# Pairing strands with a Vgr protein: a minibinder, round by round

A binding site made mostly of β-strands poses a particular chemical problem. Backbone hydrogen bonds can join a partner to it, but almost any strand can offer those, so side chains must help decide where the partner settles. Here they face a mixture of greasy, aromatic and polar groups on a type VI secretion system Vgr family protein from Enterobacteriaceae.

The target sequence, possibly one domain of the protein: MSTGLRFTLEVDGLPPDAFAVVSFHLTQSLSSLFSLDLSLVSQQFLSLEFAQVLDKMAYLTVWQGDDVQRRVKGVVTWFELGENDKNQILYSMMRCTGNS

The starting 72-residue minibinder: GLPLPAAKIKADEDALRLEGVMDENGNARLSRYLVRNGKIRAASRFISKDELDKMTFEEWENIQAELLSAIQ

Predicted structure:
């Protein structure tokens, strides 16, 4: 039972546990647009396709236990499937943009 | 394969950045970066998995505030 912080990335139309977050970079500029860049992992058996991810709303959520504490949302404007390893882990990268 | 390029901040834009990186053991490195007038200032905090598993959101926000203060 976890009572601490954890981070998830959810994409509309995909299972809520499709991805696990390796890193996130949230950038806020004076132009008022922000970008959220993520490195993610997923199970290789989840046959991800470009169209399932690109142009979808995505949500980075900070949880304390089961309680949502903060959510950052944006539209996926970039998605790249990276290397997979022999342990059935697929690495990928994603950029989301939005207006805060 | 190749990792996603780090988020790039144009040299002529002021920006504030928050970065979180998780290692394979569940430890986190939280960083804040301030880009102002073409210069970058940065501060980071290592957070162990044990600490993260017990951390409240208020503590998380306090760390972010401390990092922001360090780079002002």
């Amino acid at each position: 039972m976890s009572t601490g912080l954890r981070f998830t990335l959810e994409v509309d139309g995909l299972p809520p546990d499709a991805f696990a977050v390796v890193s996130f970079h949230l950038t806020q500029s004076l132009s008022s647009l922000f970008s959220l860049d993520l490195s993610l992992v997923s199970q290789q058996f989840l046959s991800l396709e470009f169209a399932q991810v690109l142009d979808k709303m995505a949500y980075l959520t900070v949880w304390q236990g089961d309680d949502v504490q903060r959510r950052v949302k944006g539209v996926v404007t970039w998605f790249e499937l990276g290397e997979n390893d022999k342990n059935q882990i697929l690495y990928s990268m994603m950029r989301c943009t939005g207006n805060s | 394969g190749l990792p996603l390029p780090a988020a790039k901040i144009k040299a002529d834009e002021d920006a504030l950045r928050l970065e979180g990186v998780m290692d394979e053991n569940g430890n986190a490195r939280l960083s804040r970066y301030l880009v102002r007038n073409g210069k970058i200032r940065a501060a980071s905090r290592f957070i162990s998995k044990d600490e993260l598993d017990k951390m409240t959101f208020e503590e998380w926000e306090n760390i972010q505030a401390e990092l922001l203060s360090a780079i002002q």

The binder lays its first strand along target residues 22 to 28, while two helices and their connecting loop meet the region around target Leu5. A script chooses the substitutions, applying each set to the best design so far. All structures and changes in binding here come from computation, and none has been measured.

## 1. What do L4E+I9M+F57V do?

Binder Leu4, in a loop, touches target Asp37, while Ile9 has no lasting contact. Phe57, in the second helix, rests against target Leu5, Val62, Gln69 and Arg70, and its backbone hydrogen-bonds to Gln64.

The variant is predicted to bind much more weakly than the start, and it has no reliable pose. Shrinking Phe57 or putting an acid near Asp37 could be responsible, but their effects cannot be separated.

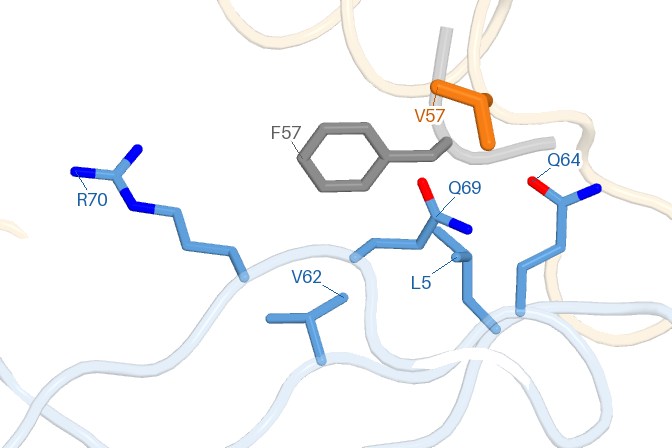
F57V laid onto the earlier pose near target Leu5, Val62 and Arg70, with the old side chain gray, the new one orange and target residues blue. In every panel, a dashed line is a polar contact in that particular model; a bond that most other predictions lack is treated as absent in the text.

## 2. How does L4Y+G20S+L52V fare?

Besides Leu4, this changes two binder residues that make backbone hydrogen bonds: Gly20 in the first strand, to target Phe24, and Leu52 in the first helix, to target Leu5.

It scores below the start. Its placement is uncertain, leaving no contacts to explain why.

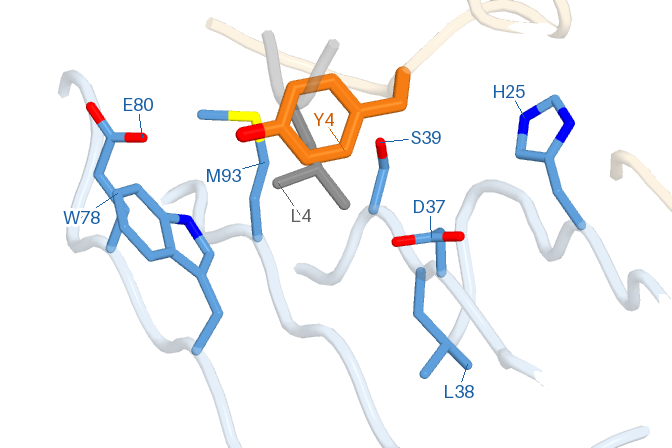
L4Y laid onto the earlier pose near target His25, Asp37 and Leu38.

## 3. What happens with F57L?

This swaps only the binder's ring against target Leu5, Val62, Gln69 and Arg70.

Predicted binding weakens, and no dependable pose emerges. Leucine is still hydrophobic, so the patch probably needs the breadth of a ring as well.

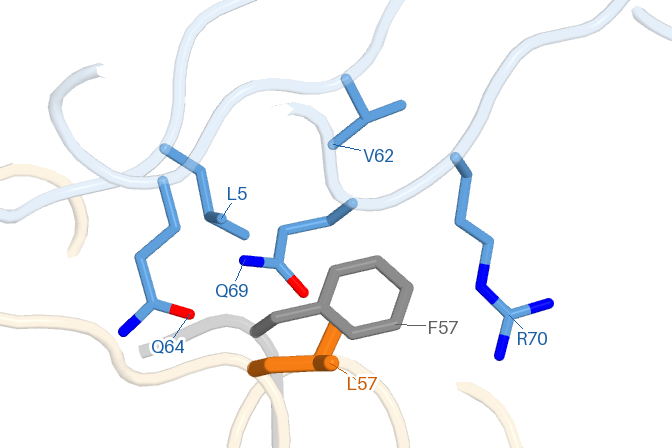
F57L with target Leu5, Val62, Gln69 and Arg70.

## 4. Where does E19W+L52I+T56N lead?

Binder Glu19 lies on the strand against target His25, Leu52 bonds to the backbone of target Leu5, and Thr56, between the helices, touches target Gln64.

The trio scores far below the start. Without a trustworthy pose, the loss cannot be traced to any one substitution.

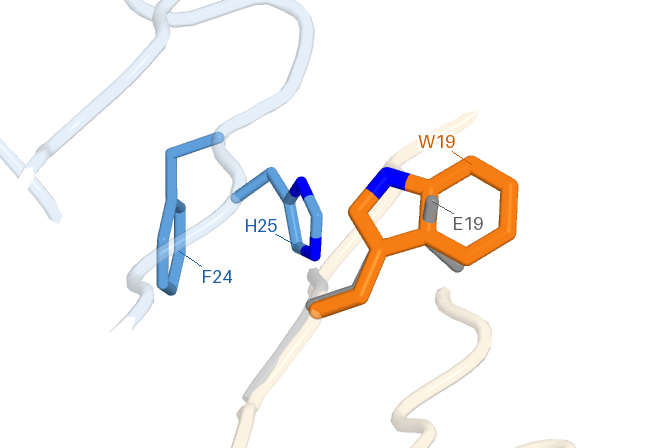
E19W with target Phe24 and His25.

## 5. What does M55Y change?

Binder Met55, also between the helices, leans on target Leu5.

Tyrosine is predicted to destabilize the complex, whose arrangement is unresolved. A rigid ring may fit less easily here than flexible methionine.

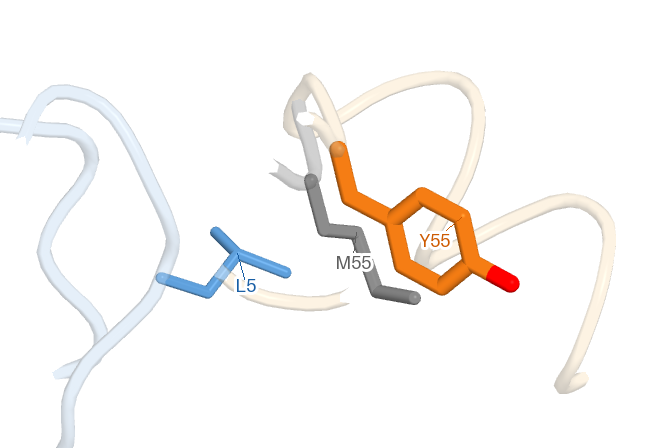
M55Y with target Leu5.

## 6. What comes of D14E+L18M+M55A?

Binder Asp14, just before the strand, touches target Leu30 and bonds to its backbone. Leu18 contacts target Phe24 and pairs with Leu26, and Met55 meets target Leu5.

This variant is predicted to bind more weakly, with no settled pose. Alanine could leave Leu5 less covered, though the other changes may matter too.

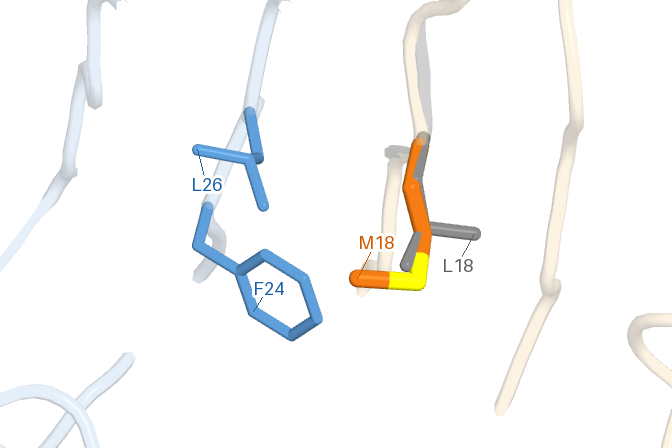
L18M with target Phe24 and Leu26.

## 7. How does F57N compare?

The binder's ring beside target Leu5 and Val62 now becomes a small amide.

The result scores far below the start and cannot be placed with confidence. The drop exceeds leucine's, suggesting that both size and hydrophobicity count.

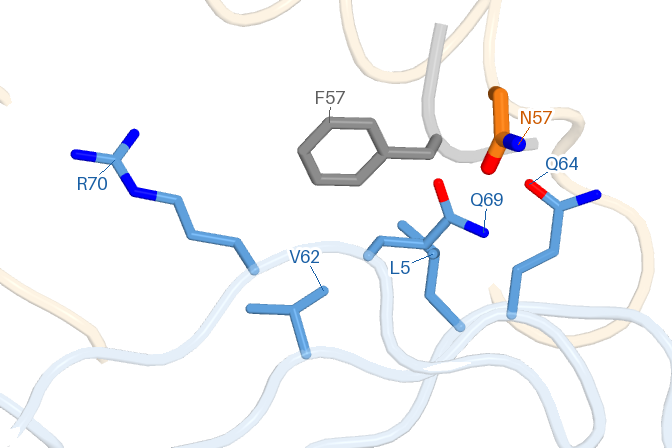
F57N laid onto the earlier pose near target Leu5, Val62 and Arg70.

## 8. What about D14E+L18M+M22I?

The changes facing target Leu30 and Phe24 return, joined by one at binder Met22, which touches and pairs with target Val22.

Binding is predicted to weaken, and the pose is again uncertain. Sharing two substitutions with round 6 casts suspicion on that pair without isolating either.

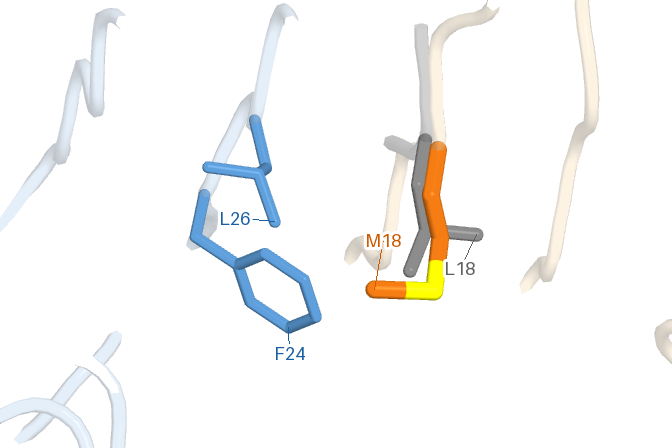
L18M with target Phe24 and Leu26.

## 9. What is the effect of G20F?

Binder Gly20 offers target Phe24 only backbone hydrogen bonding.

Phenylalanine is predicted to bind much more tightly, and this becomes the best design so far. The backbone pairing survives, and the new ring nestles against target Phe7 and Phe24, probably covering aromatic surface that glycine leaves bare.

Other contacts adjust. Binder Leu2 bonds to target Ser39 and Leu4 reaches His25 and Leu38, while binder Leu18 and Met22 stop packing against Phe24 and Val22, respectively.

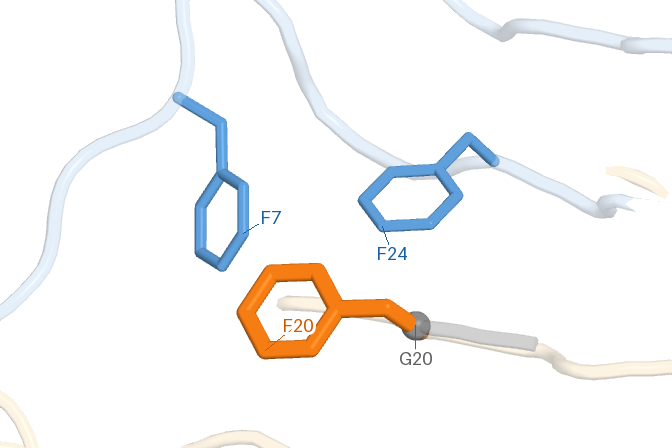
G20F with target Phe7 and Phe24.

## 10. What do D14V+F57V+W60F bring?

With Phe20 in place, binder Asp14 still meets target Leu30 and Phe57 holds its patch. Trp60, further along the second helix, touches target Leu5 and Phe7.

The variant scores far below the best design so far. The binder shifts, Val14 lacks the backbone bond to Leu30, and the new Leu2 and Leu4 contacts vanish. Phe60 keeps both neighbors, but Val57 misses Val62. Earlier results make position 57 a plausible culprit, though not a proven one.

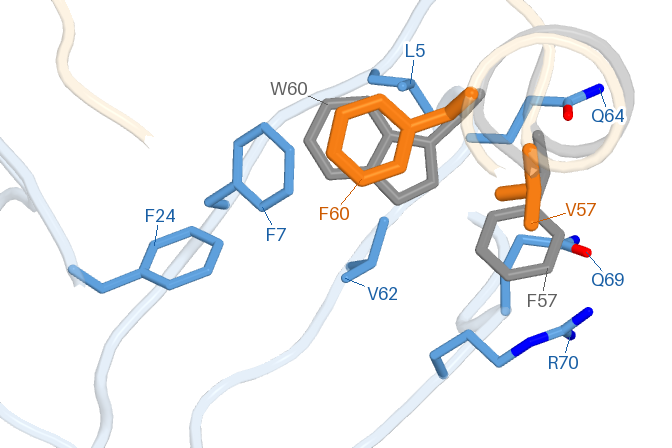
F57V and W60F with target Leu5, Phe7, Val62 and Arg70.

## 11. How does F57Q fare?

Glutamine, longer than asparagine, replaces the binder's ring over target Leu5, Val62, Gln69 and Arg70.

It is predicted to destabilize the complex greatly, leaving no credible pose. Apparently an amide cannot stand in for this ring, even with Phe20 present.

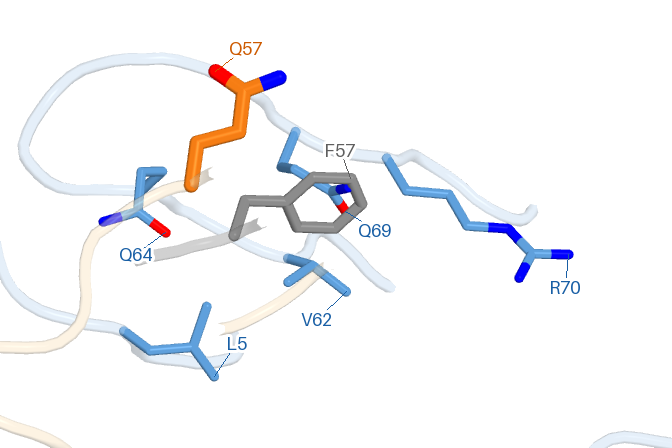
F57Q with target Leu5, Val62, Gln69 and Arg70.

## 12. What does R17S do?

Binder Arg17, on the strand, lies against target His25 and hydrogen-bonds to Thr27.

Serine is predicted to bind more tightly and is carried forward. It hydrogen-bonds to both His25 and Thr27, and binder Tyr33 now touches His25, although the Leu2 bond to target Ser39 and the Leu4 contact with Leu38 disappear. A short hydroxyl side chain may suit these close polar neighbors better than a long, charged one.

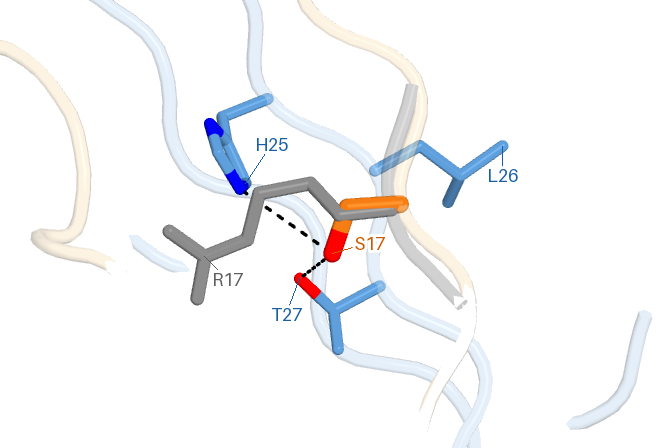
R17S with target His25, Leu26 and Thr27.

## 13. What follows from M22F?

Binder Met22 now contributes only backbone pairing with target Val22.

The variant scores about level with the best design so far, so methionine stays. The ring reaches target Phe7, and binder Leu52 settles against target Leu5, but these additions bring no evident benefit. Perhaps Phe20 already covers Phe7 well enough.

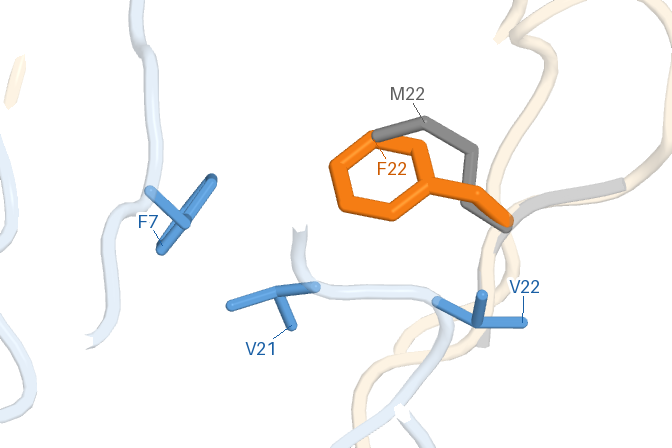
M22F with target Phe7, Val21 and Val22.

## 14. What happens with N37G?

Binder Asn37 sits in a loop with no persistent target contact.

Predicted binding is essentially unchanged, and the substitution is not kept. Glycine makes no steady contact either, as expected away from the interface.

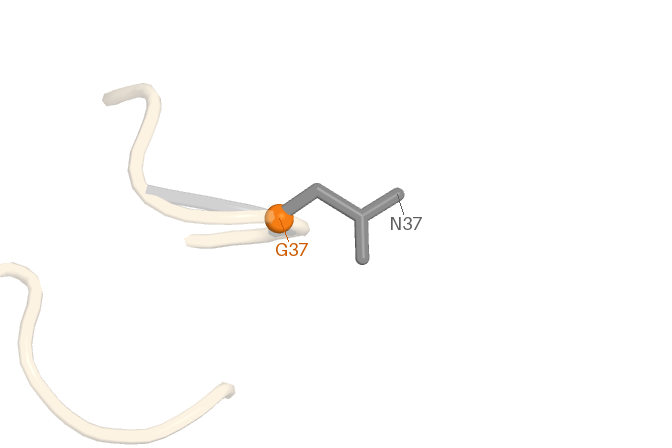
N37G, with no target residue near enough to draw.

## 15. Where does A7P+E19F+W60F lead?

Binder Ala7, in a loop, only grazes target His25, while Glu19 touches and hydrogen-bonds to it. Trp60 currently contacts target Leu5, Phe7 and Phe24.

Together these are predicted to stabilize the complex, and all three are kept. Pro7 presses on His25, Phe19 spans Ser23 and His25, and Phe60 retains Leu5 and Phe7. Binder Ser17 trades its Thr27 hydrogen bond for packing, Leu52 packs against target Leu5, and Tyr33 leaves His25. Nonpolar cover around the histidine may help, but no single substitution can claim the gain.

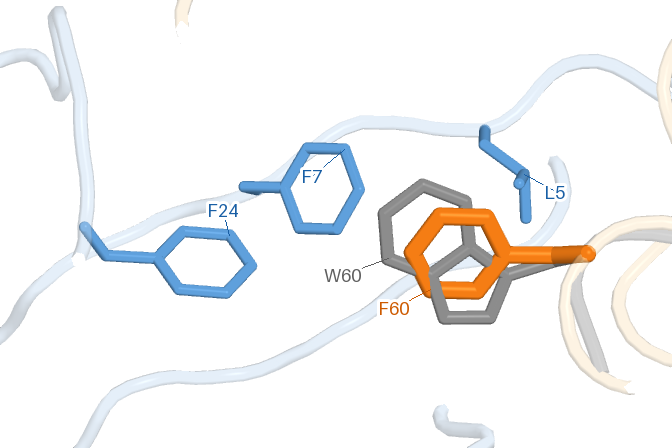
W60F with target Leu5, Phe7 and Phe24.

## 16. What does L18F change?

Binder Leu18 at this stage only pairs with the backbone of target Leu26.

The variant is predicted to bind more weakly. The pairing holds, and binder Phe18 and Phe19 both gain contact with target Phe24, so the contacts do not explain the loss. Crowding near Phe20 is one possibility.

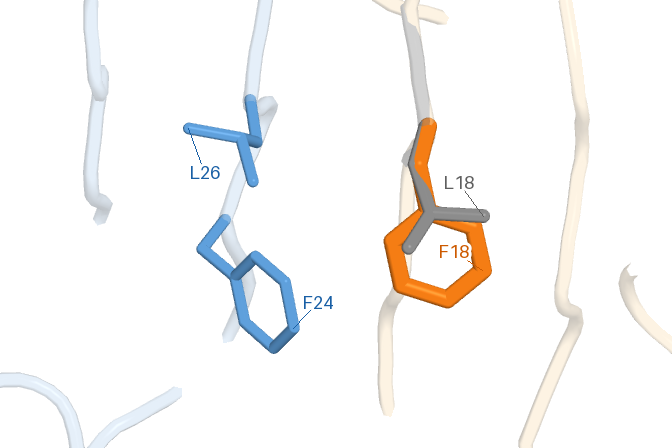
L18F with target Phe24 and Leu26.

## 17. What comes of D14V+F19E+F60I?

Binder Asp14 meets target Leu30, Phe19 covers Ser23 and His25, and Phe60 touches Leu5 and Phe7.

This combination scores far below the best design so far. Val14 preserves the Leu30 contacts, but Glu19 gives up Ser23 and Ile60 loses Phe7. Binder Pro7 leaves His25, and Leu52 loses its backbone bond to target Leu5. Glu19 and Ser17 regain hydrogen bonds and Tyr33 returns to His25, yet these seemingly cannot offset what is lost with the two rings.

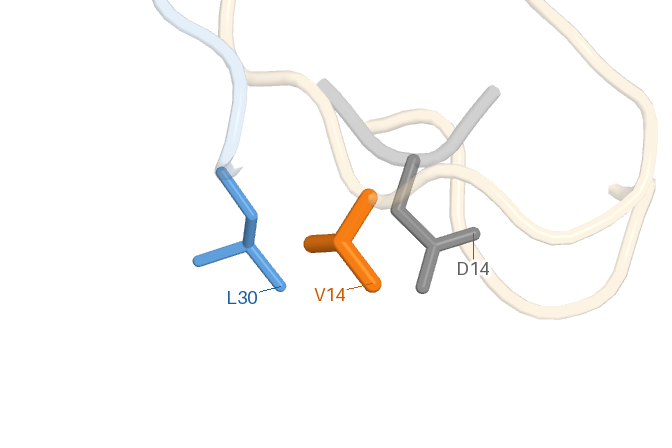
D14V with target Leu30.

## 18. How does D14N compare?

This removes the charge from binder Asp14, which touches target Leu30 and bonds to its backbone.

Predicted binding stays about the same, so aspartate remains. Asn14 only brushes target Ser29 and Leu30, while binder Leu2 finds target Tyr91 and Pro5 reaches Val22 and Ser23. Either these changes balance or position 14 contributes little.

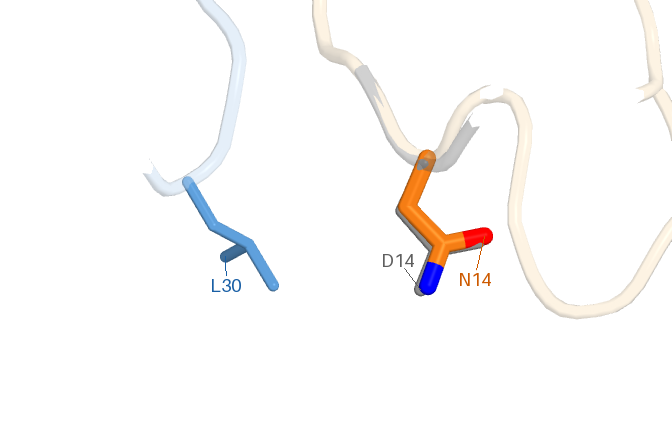
D14N with target Leu30.

## What this target asks of a binder

The best design overall comes from round 15 and carries A7P+R17S+E19F+G20F+W60F. It scores far above the start, with a confidently modelled interface.

Its sequence: GLPLPAPKIKADEDALSLFFVMDENGNARLSRYLVRNGKIRAASRFISKDELDKMTFEEFENIQAELLSAIQ

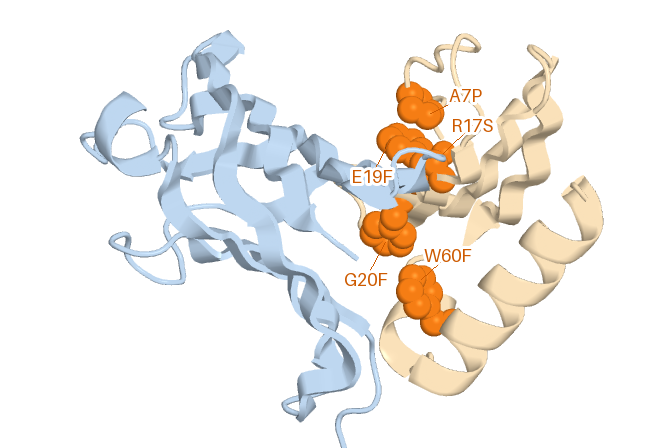
The final complex, with the target pale blue, the binder pale orange and side chains that differ from the start as orange spheres.

The predictions favor a paired strand backed by well-placed rings. Binder residues 16, 18, 20 and 22 bond to the backbone of target Gln28, Leu26, Phe24 and Val22. Phenylalanine at binder position 20, against target Phe7 and Phe24, gives the largest single predicted gain. On the strand's other face, serine is favored over arginine at 17, beside target His25 and Thr27. Pro7 and Phe19 also cover His25, though their support comes only from combined substitutions.

On the helical side, the predictions favor phenylalanine at binder position 57, over target Leu5, Val62, Gln69 and Arg70, and probably an aromatic residue at 60 to reach Phe7. Binder Leu52 and Met55 complete the cover on Leu5, and Glu61 forms a salt bridge with target Arg70.

They argue against smaller or polar residues at 57, tyrosine at 55 and phenylalanine at 18. Another ring at 22 earns nothing, so aromatic bulk appears to pay only where the target has room and uncovered surface for it.